# Editing an antibody Fv against the copper chaperone CopZ

The target is the copper chaperone CopZ from an unclassified Massilia, possibly a single domain of it: MIHHSLQLASVLDVAGVIKVMDALRAVPGVDAVEAVSGERVVEVRFDQNRTSPQELGTVLARSGYPQQATRHAGGSCCGGCGG

The starting Fv, numbered sequentially along each chain, is: VH: QVQLVQSGAEVKKPGSSVKVSCRASGGFDSDDGISWVRQAPGQGLEWMGGILDIDGTAHYAQKFQGRVTITADASTSTAYMELSSLRSEDTAVYYCARVVSYNRPGSGKNAYLIDYWGQGTLVTVSS VL: AIRMTQSPSSVSASVGDRVTITCRASQSIYNFLAWYQQKPGKAPKLLIYSASRLASGVPSRFSGSGSGTDFTLTISSLQPEDFATYYCQQNYDLPLTFGPGTKVDIK

Predicted structure:
């Protein structure tokens, strides 16, 4: 079992907590989900043989709760776009 | 933040109908539901029904089945509750409330949380 | 329909007191239980959802516990603004049903 923190782009309200927990609990391999209204972090415990942080992030984005974008250090928009 | 704004107070005669409106001033998410709850003077809260899921199906408490009609107009972000054949015991404050639906594990059914309430609409039924 | 009961029906307490309100469901509702606060002349306000989770902006002196059929709302140190009626509500199955309410008076 892996414990992982997902950082969302937006702060959760009560509806957001419910929707996020429902969406993640539906993923096979997820054992526990914790979220708090007023915060943007979601804690999840899952079986690494059944799912991954990438799959969980995709499920959240599909549910309307995308994670914060990760930016490369020192990169500009143009520097990142070409590959 | 969502705000639910309801139509104003009404005085009605027995046997007539009332239609209360509820507008979401911040708009609705496409999968938000709406419920209607009433409270007679000095009494508790009583769920009447709602449009609880994205499919737009209305659900009604058995007590009100046949007398209440709940509808929604997505283009105006407004829900309506119409109660017919009014009686004096229908005197109450009528609240609309936003509903969040989510899956009940292991059942294939949804659970429904009321998370925000409108200000209430007093309907008085008297001769 | 799932029947909800509450105890006590009313309580008078002093500022600073610990107040405990209980709620019982006629069948297991797991943790699908919410608590609402209603002040006179106002709409109810969500305090607790999923039995124990605080809604946004609710003071930490409020807490909820329980699962299955028995649930508790606790106010650890009663404040003057806590004068209100408190309702439990199951959201496990339709029709949604509320407890009869507990009136908390400050003395």
């Amino acid at each position: 079992m892996i414990h992982h923190s997902l950082q969302l782009a937006s702060v959760l309200d009560v509806a957001g907590v419910i929707k996020v927990m429902d969406a993640l609990r539906a993923v096979p391999g997820v054992d526990a989900v914790e979220a708090v209204s007023g915060e943007r972090v979601v804690e999840v415990r899952f079986d690494q043989n059944r799912t991954s942080p990438q799959e969980l992030g995709t499920v959240l984005a599909r549910s309307g709760y995308p994670q914060q974008a990760t930016r490369h250090a020192g990169g500009s928009c143009c520097g990142g776009c070409g590959g | 933040q969502v705000q639910l704004v309801q139509s104003g107070a009404e005085v009605k005669k027995p046997g007539s109908s009332v239609k209360v409106s509820c507008r979401a001033s911040g708009g609705f998410d496409s999968d938000d539901g709406i419920s209607w709850v009433r409270q007679a003077p000095g009494q508790g809260l009583e769920w009447m029904g709602g449009i609880l899921d994205i499919d737009g199906t209305a659900h009604y408490a058995q007590k009100f089945q046949g007398r209440v009609t709940i509808t929604a107009d997505a283009s105006t972000s407004t829900a309506y509750m119409e109660l017919s054949s009014l009686r004096s015991e229908d005197t109450a404050v009528y609240y609309c409330a936003r509903v969040v639906s989510y899956n009940r594990p292991g059942s294939g059914k949804n659970a429904y949380l009321i998370d925000y309430w409108g200000q209430g609409t007093l309907v008085t039924v008297s001769s | 329909a799932i029947r909800m009961t509450q105890s006590p029906s009313s309580v008078s307490a002093s500022v600073g007191d610990r107040v405990t309100i209980t709620c019982r469901a006629s069948q297991s509702i797991y943790n699908f239980l919410a608590w609402y606060q209603q002040k006179p002349g106002k709409a109810p306000k969500l305090l607790i959802y999923s039995a124990s989770r605080l809604a946004s902006g609710v003071p930490s002196r409020f807490s909820g516990s329980g699962s299955g059929t028995d649930f508790t709302l606790t106010i650890s140190s009663l404040q003057p603004e806590d004068f209100a009626t408190y309702y439990c509500q199951q959201n496990y199955d339709l029709p949604l049903t509320f407890g009869p309410g507990t009136k908390v008076d400050i003395k």

All structures and binding effects here come from computation, and none has been measured.

## 1. Light-chain position 49

What does Y to A at light-chain position 49, in the framework, do? Predicted binding is essentially unchanged. Neither version is placed reliably on CopZ, so we cannot tell what the ring contributes. The starting design remains the template, on which the next edit is made.

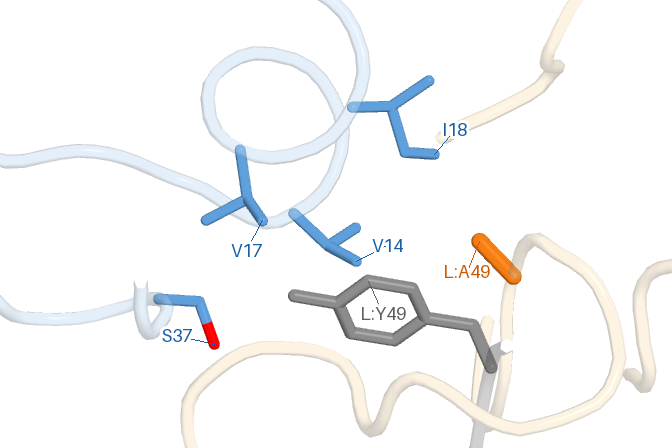
Light-chain Y to A at position 49 is shown with target V14, V17, I18 and S37, the old side chain in gray, the new in orange and the target in blue. The close-ups each come from a single predicted structure, whose polar contacts are dashed; only those that persist from model to model count as bonds in the text.

## 2. Light-chain position 56

What about S to L at light-chain position 56, in CDR-L2? This edit is predicted to stabilize the complex. With serine there is no dependable binding geometry, whereas leucine rests against target loop residues D13 and S37. Its larger side chain may help seat the antibody by covering surface that serine cannot reach. L56 joins the template.

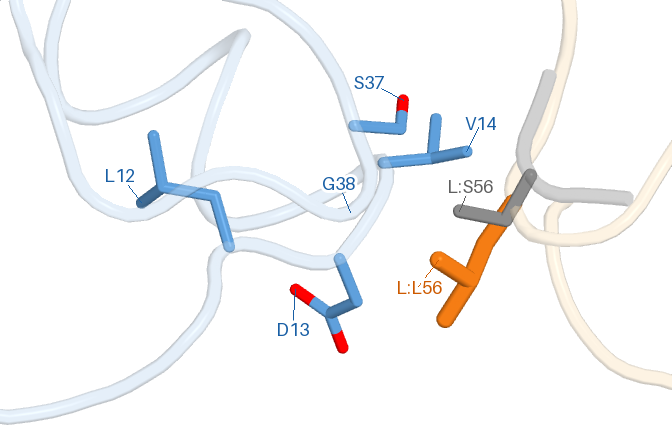
Light-chain S to L at position 56 appears with target L12, D13, V14, S37 and G38.

## 3. Light-chain position 55

How does the design take A to Y at light-chain position 55, next door? Predicted binding is sharply reduced. Alanine only grazes target V14 and S37, and with tyrosine the antibody's placement becomes uncertain. A light contact need not mean spare room, and the ring probably does not fit. The template keeps A55.

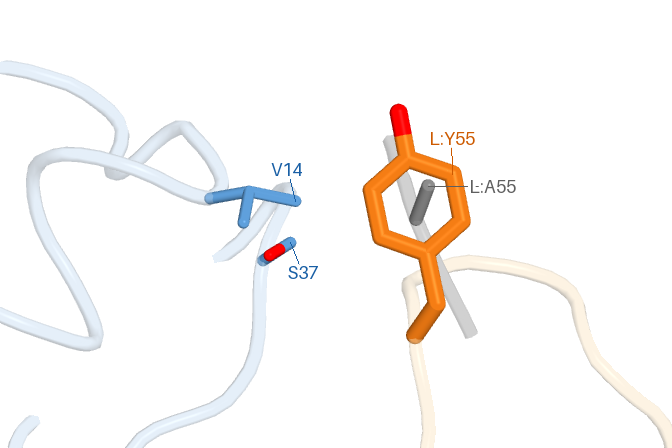
Light-chain A to Y at position 55 is drawn with target V14 and S37.

## 4. Heavy-chain position 29

What follows from D to T at heavy-chain position 29, in CDR-H1? Predicted binding stays about level. Aspartate forms a salt bridge with target K19, which the neutral threonine merely brushes. This charge pair seems dispensable, perhaps because pairing with an exposed lysine gains little over contact with water. D29 stays.

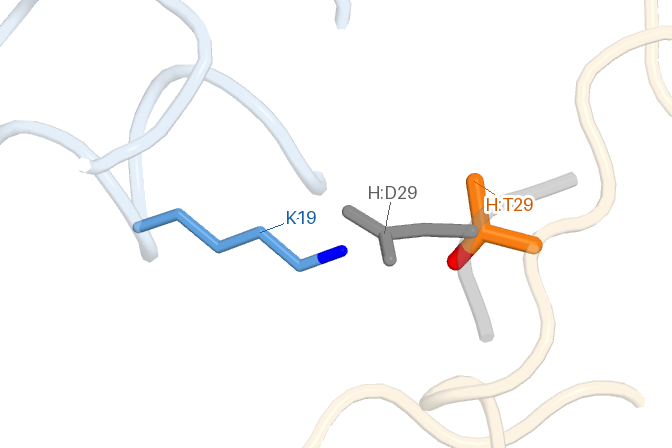
Heavy-chain D to T at position 29 is shown with target K19.

## 5. Light-chain position 53

What happens with R to L at light-chain position 53, in CDR-L2? The edit is predicted to destabilize the complex. Arginine lies against target M21, forms a salt bridge with E34 and hydrogen-bonds to the backbone of A35, though it also sits near the positive R25. Leucine holds no lasting contact with CopZ. Relief from that repulsion apparently cannot repay the lost interactions, and the template retains R53.

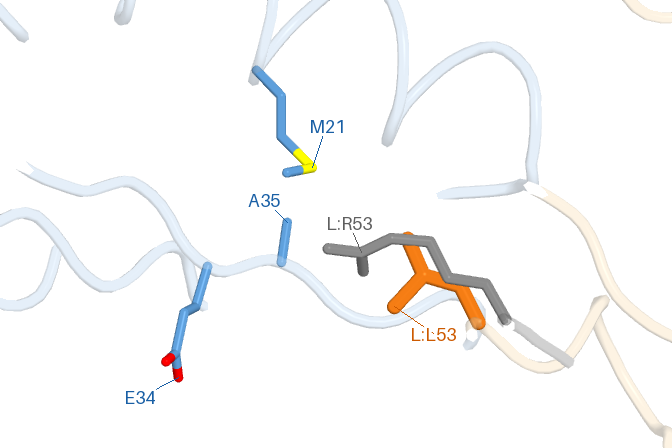
Light-chain R to L at position 53 appears with target M21, E34 and A35.

## 6. Heavy-chain position 54 and light-chain position 49

What if I to S at heavy-chain position 54, in CDR-H2, comes together with Y to F at light-chain position 49? Predicted binding is improved. Neither residue at heavy-chain 54 has a persistent target contact. Light-chain Y49 lies against target V14 and I18, and phenylalanine reaches V17 as well. A ring without a hydroxyl plausibly suits this nonpolar helix face, but the edits arrive together, so neither can claim the gain. Both enter the template.

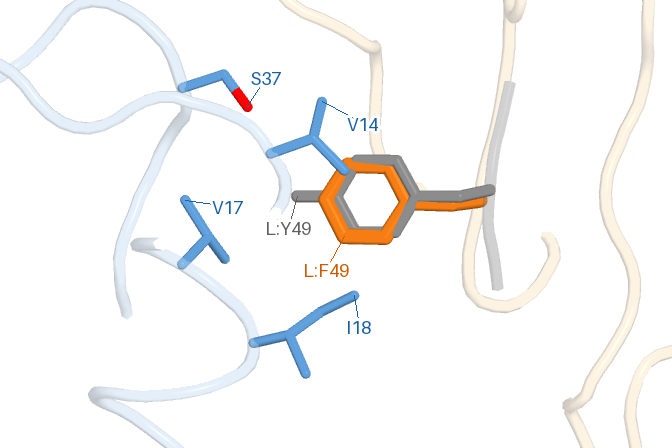
Light-chain Y to F at position 49 is drawn with target V14, V17, I18 and S37.

## 7. Light-chain position 53

How does R to M at light-chain position 53 fare? Predicted binding is reduced. Methionine preserves arginine's contact with target M21, but it offers neither the salt bridge to E34 nor the hydrogen bond to A35. Taken with the leucine result, this suggests that nonpolar contact is insufficient and the charged tip matters. R53 stays.

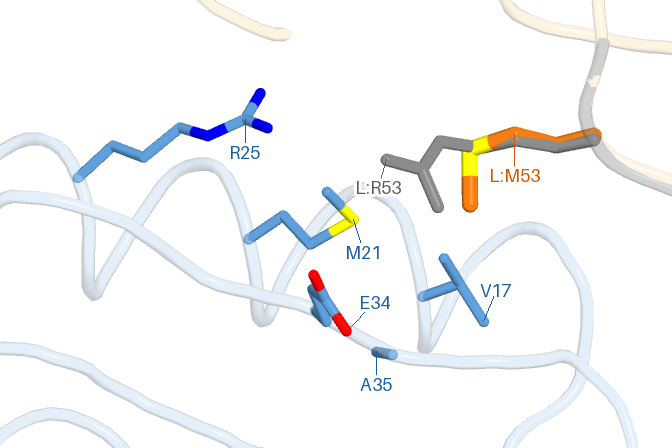
Light-chain R to M at position 53 is shown with target V17, M21, R25, E34 and A35.

## 8. Heavy-chain position 102

What comes of Y to Q at heavy-chain position 102, in CDR-H3? The edit is predicted to stabilize the complex greatly. Both side chains sit against target I18, so the contacts do not explain the gain. The slimmer, more flexible glutamine might be easier to accommodate, but that is conjecture. Q102 is carried into the template.

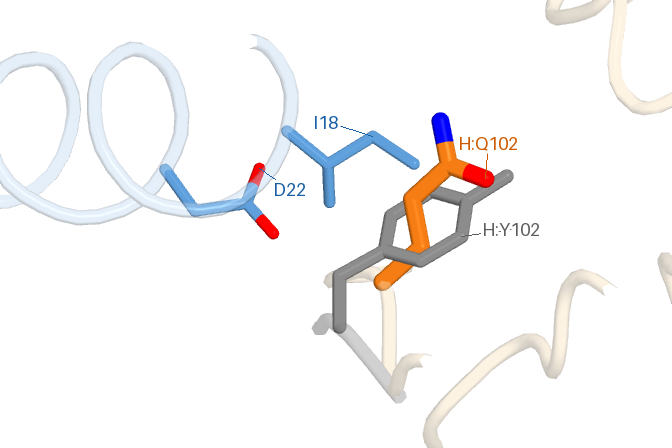
Heavy-chain Y to Q at position 102 appears with target I18 and D22.

## 9. Light-chain positions 53 and 54

What do R to K at light-chain position 53 and L to P at position 54 do together? Predicted binding is about the same. Like arginine, lysine meets target M21, pairs with E34 and hydrogen-bonds to the A35 backbone, while the close approach to R25 disappears. Position 54 bonds to target S37 through its backbone, and proline preserves that bond. This fits a preference for a long, positive side chain at 53, although the two edits could mask each other. Neither is kept.

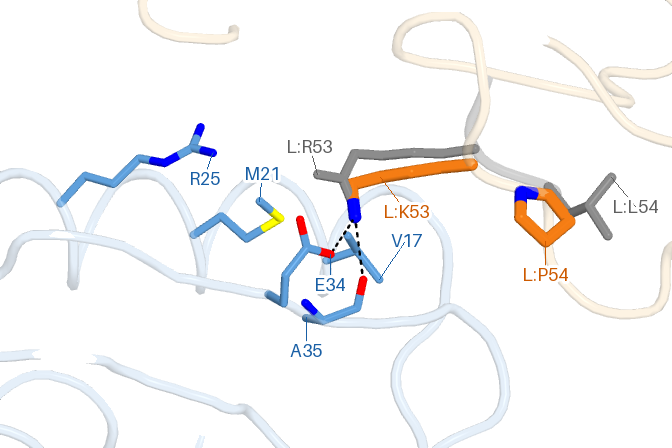
Light-chain R to K at position 53 and L to P at position 54 are drawn with target V17, M21, R25, E34 and A35.

## 10. Heavy-chain position 29

What is the effect of D to E at heavy-chain position 29? Predicted binding hardly moves. The longer acid makes the same salt bridge with target K19. Since threonine was also tolerated, neither charge nor reach seems decisive here. The template keeps D29.

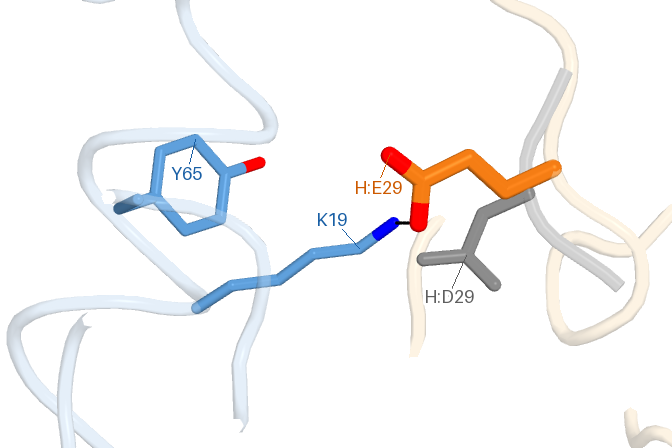
Heavy-chain D to E at position 29 is shown with target K19 and Y65.

## 11. Heavy-chain position 101

How about S to I at heavy-chain position 101, in CDR-H3? Predicted binding is effectively unchanged. Serine and isoleucine both just skim target I18 and D22, so the added nonpolar bulk seems to find nothing to settle against. S101 remains.

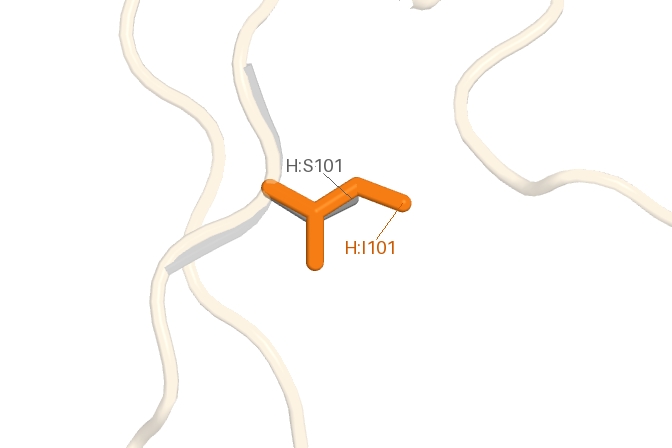
Heavy-chain S to I at position 101 is shown, with no target residue near enough to draw.

## 12. Heavy-chain position 103

Where does N to M at heavy-chain position 103, also in CDR-H3, leave the design? Predicted binding holds steady. Either residue lies against target D22 and hydrogen-bonds to it through the antibody's backbone. That bond does not use the side chain, which may explain the tolerance. The template keeps N103.

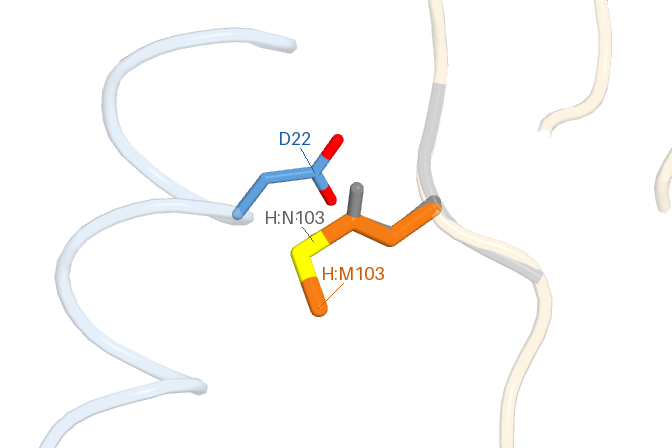
Heavy-chain N to M at position 103 appears with target D22.

## 13. Heavy-chain position 100

What does V to D at heavy-chain position 100, in CDR-H3, bring? It is predicted to destabilize the complex severely. Valine nestles against target A15 and I18, while aspartate makes no sustained contact and the antibody adopts a different pose. Burying a charge against nonpolar residues is costly, which probably explains the rearrangement. V100 stays.

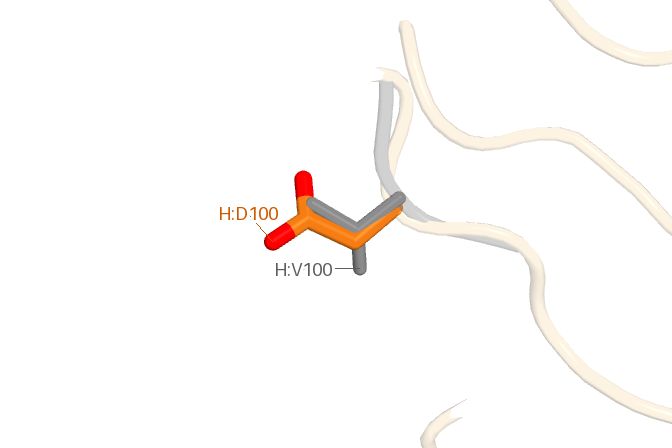
Heavy-chain V to D at position 100 is shown with the old binder overlaid on the new pose and no target residue near enough to draw.

## 14. Heavy-chain position 101

And S to G at heavy-chain position 101? Predicted binding shows no real change. Glycine has the same glancing contact with target I18 and D22 as serine. With both isoleucine and glycine tolerated, the side chain here appears to contribute little. The template is left as it is.

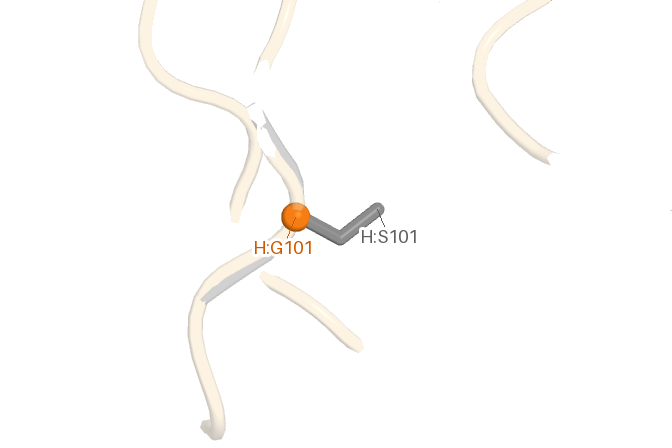
Heavy-chain S to G at position 101 is shown, with no target residue close enough to include.

## 15. Light-chain position 49

What results from F to I at light-chain position 49? Predicted binding is greatly reduced. Isoleucine still meets target V14 and I18 but loses V17, and the backbone hydrogen bond from light-chain L54 to target S37 also disappears. The ring's shape seems to matter, perhaps by supporting CDR-L2 as well as covering the helix. Alanine's lack of effect in trial 1 says little against this, since that template had no reliable pose to lose. F49 is retained.

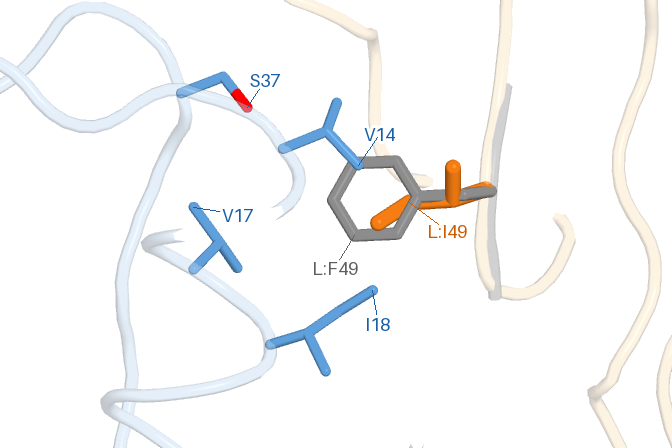
Light-chain F to I at position 49 is drawn with target V14, V17, I18 and S37.

## The resulting design

The best design overall is the template from trial 8: VH: QVQLVQSGAEVKKPGSSVKVSCRASGGFDSDDGISWVRQAPGQGLEWMGGILDSDGTAHYAQKFQGRVTITADASTSTAYMELSSLRSEDTAVYYCARVVSQNRPGSGKNAYLIDYWGQGTLVTVSS VL: AIRMTQSPSSVSASVGDRVTITCRASQSIYNFLAWYQQKPGKAPKLLIFSASRLALGVPSRFSGSGSGTDFTLTISSLQPEDFATYYCQQNYDLPLTFGPGTKVDIK

It carries light-chain S to L at position 56 and Y to F at position 49, with heavy-chain I to S at position 54 and Y to Q at position 102. Its predicted binding is much improved over the start, and its interface is modelled with confidence.

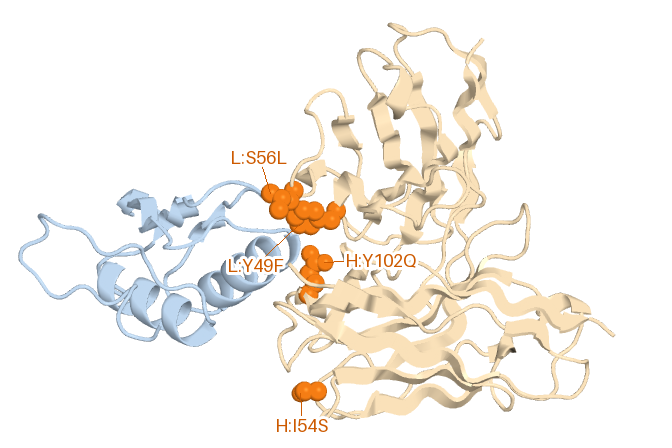
The whole final complex has the target in pale blue, the binder in pale orange and the side chains that differ from the start as orange spheres.

## What CopZ wants from a binder

The predictions favor nonpolar cover for the target helix face formed by V14, A15, V17 and I18. Light-chain F49 and heavy-chain V100 are central, joined by light-chain L46 and heavy-chain L113, whose roles are untested. At heavy-chain 102, against target I18, glutamine is strongly preferred to tyrosine.

In CDR-L2, they favor leucine at 56 against target D13 and S37, a small residue at 55, and a long, positive side chain at 53 that reaches target E34 and the A35 backbone.

There is more freedom at heavy-chain 101, and at heavy-chain 103 and light-chain 54, which hydrogen-bond through their backbones. Heavy-chain D29 and D32 both pair with target K19, though the charge at 29 appears optional.

The changes predicted to weaken binding, and so to be avoided, are an acid at heavy-chain 100, a bulky ring at light-chain 55, an uncharged nonpolar residue at light-chain 53, and a branched aliphatic side chain in place of the ring at light-chain 49.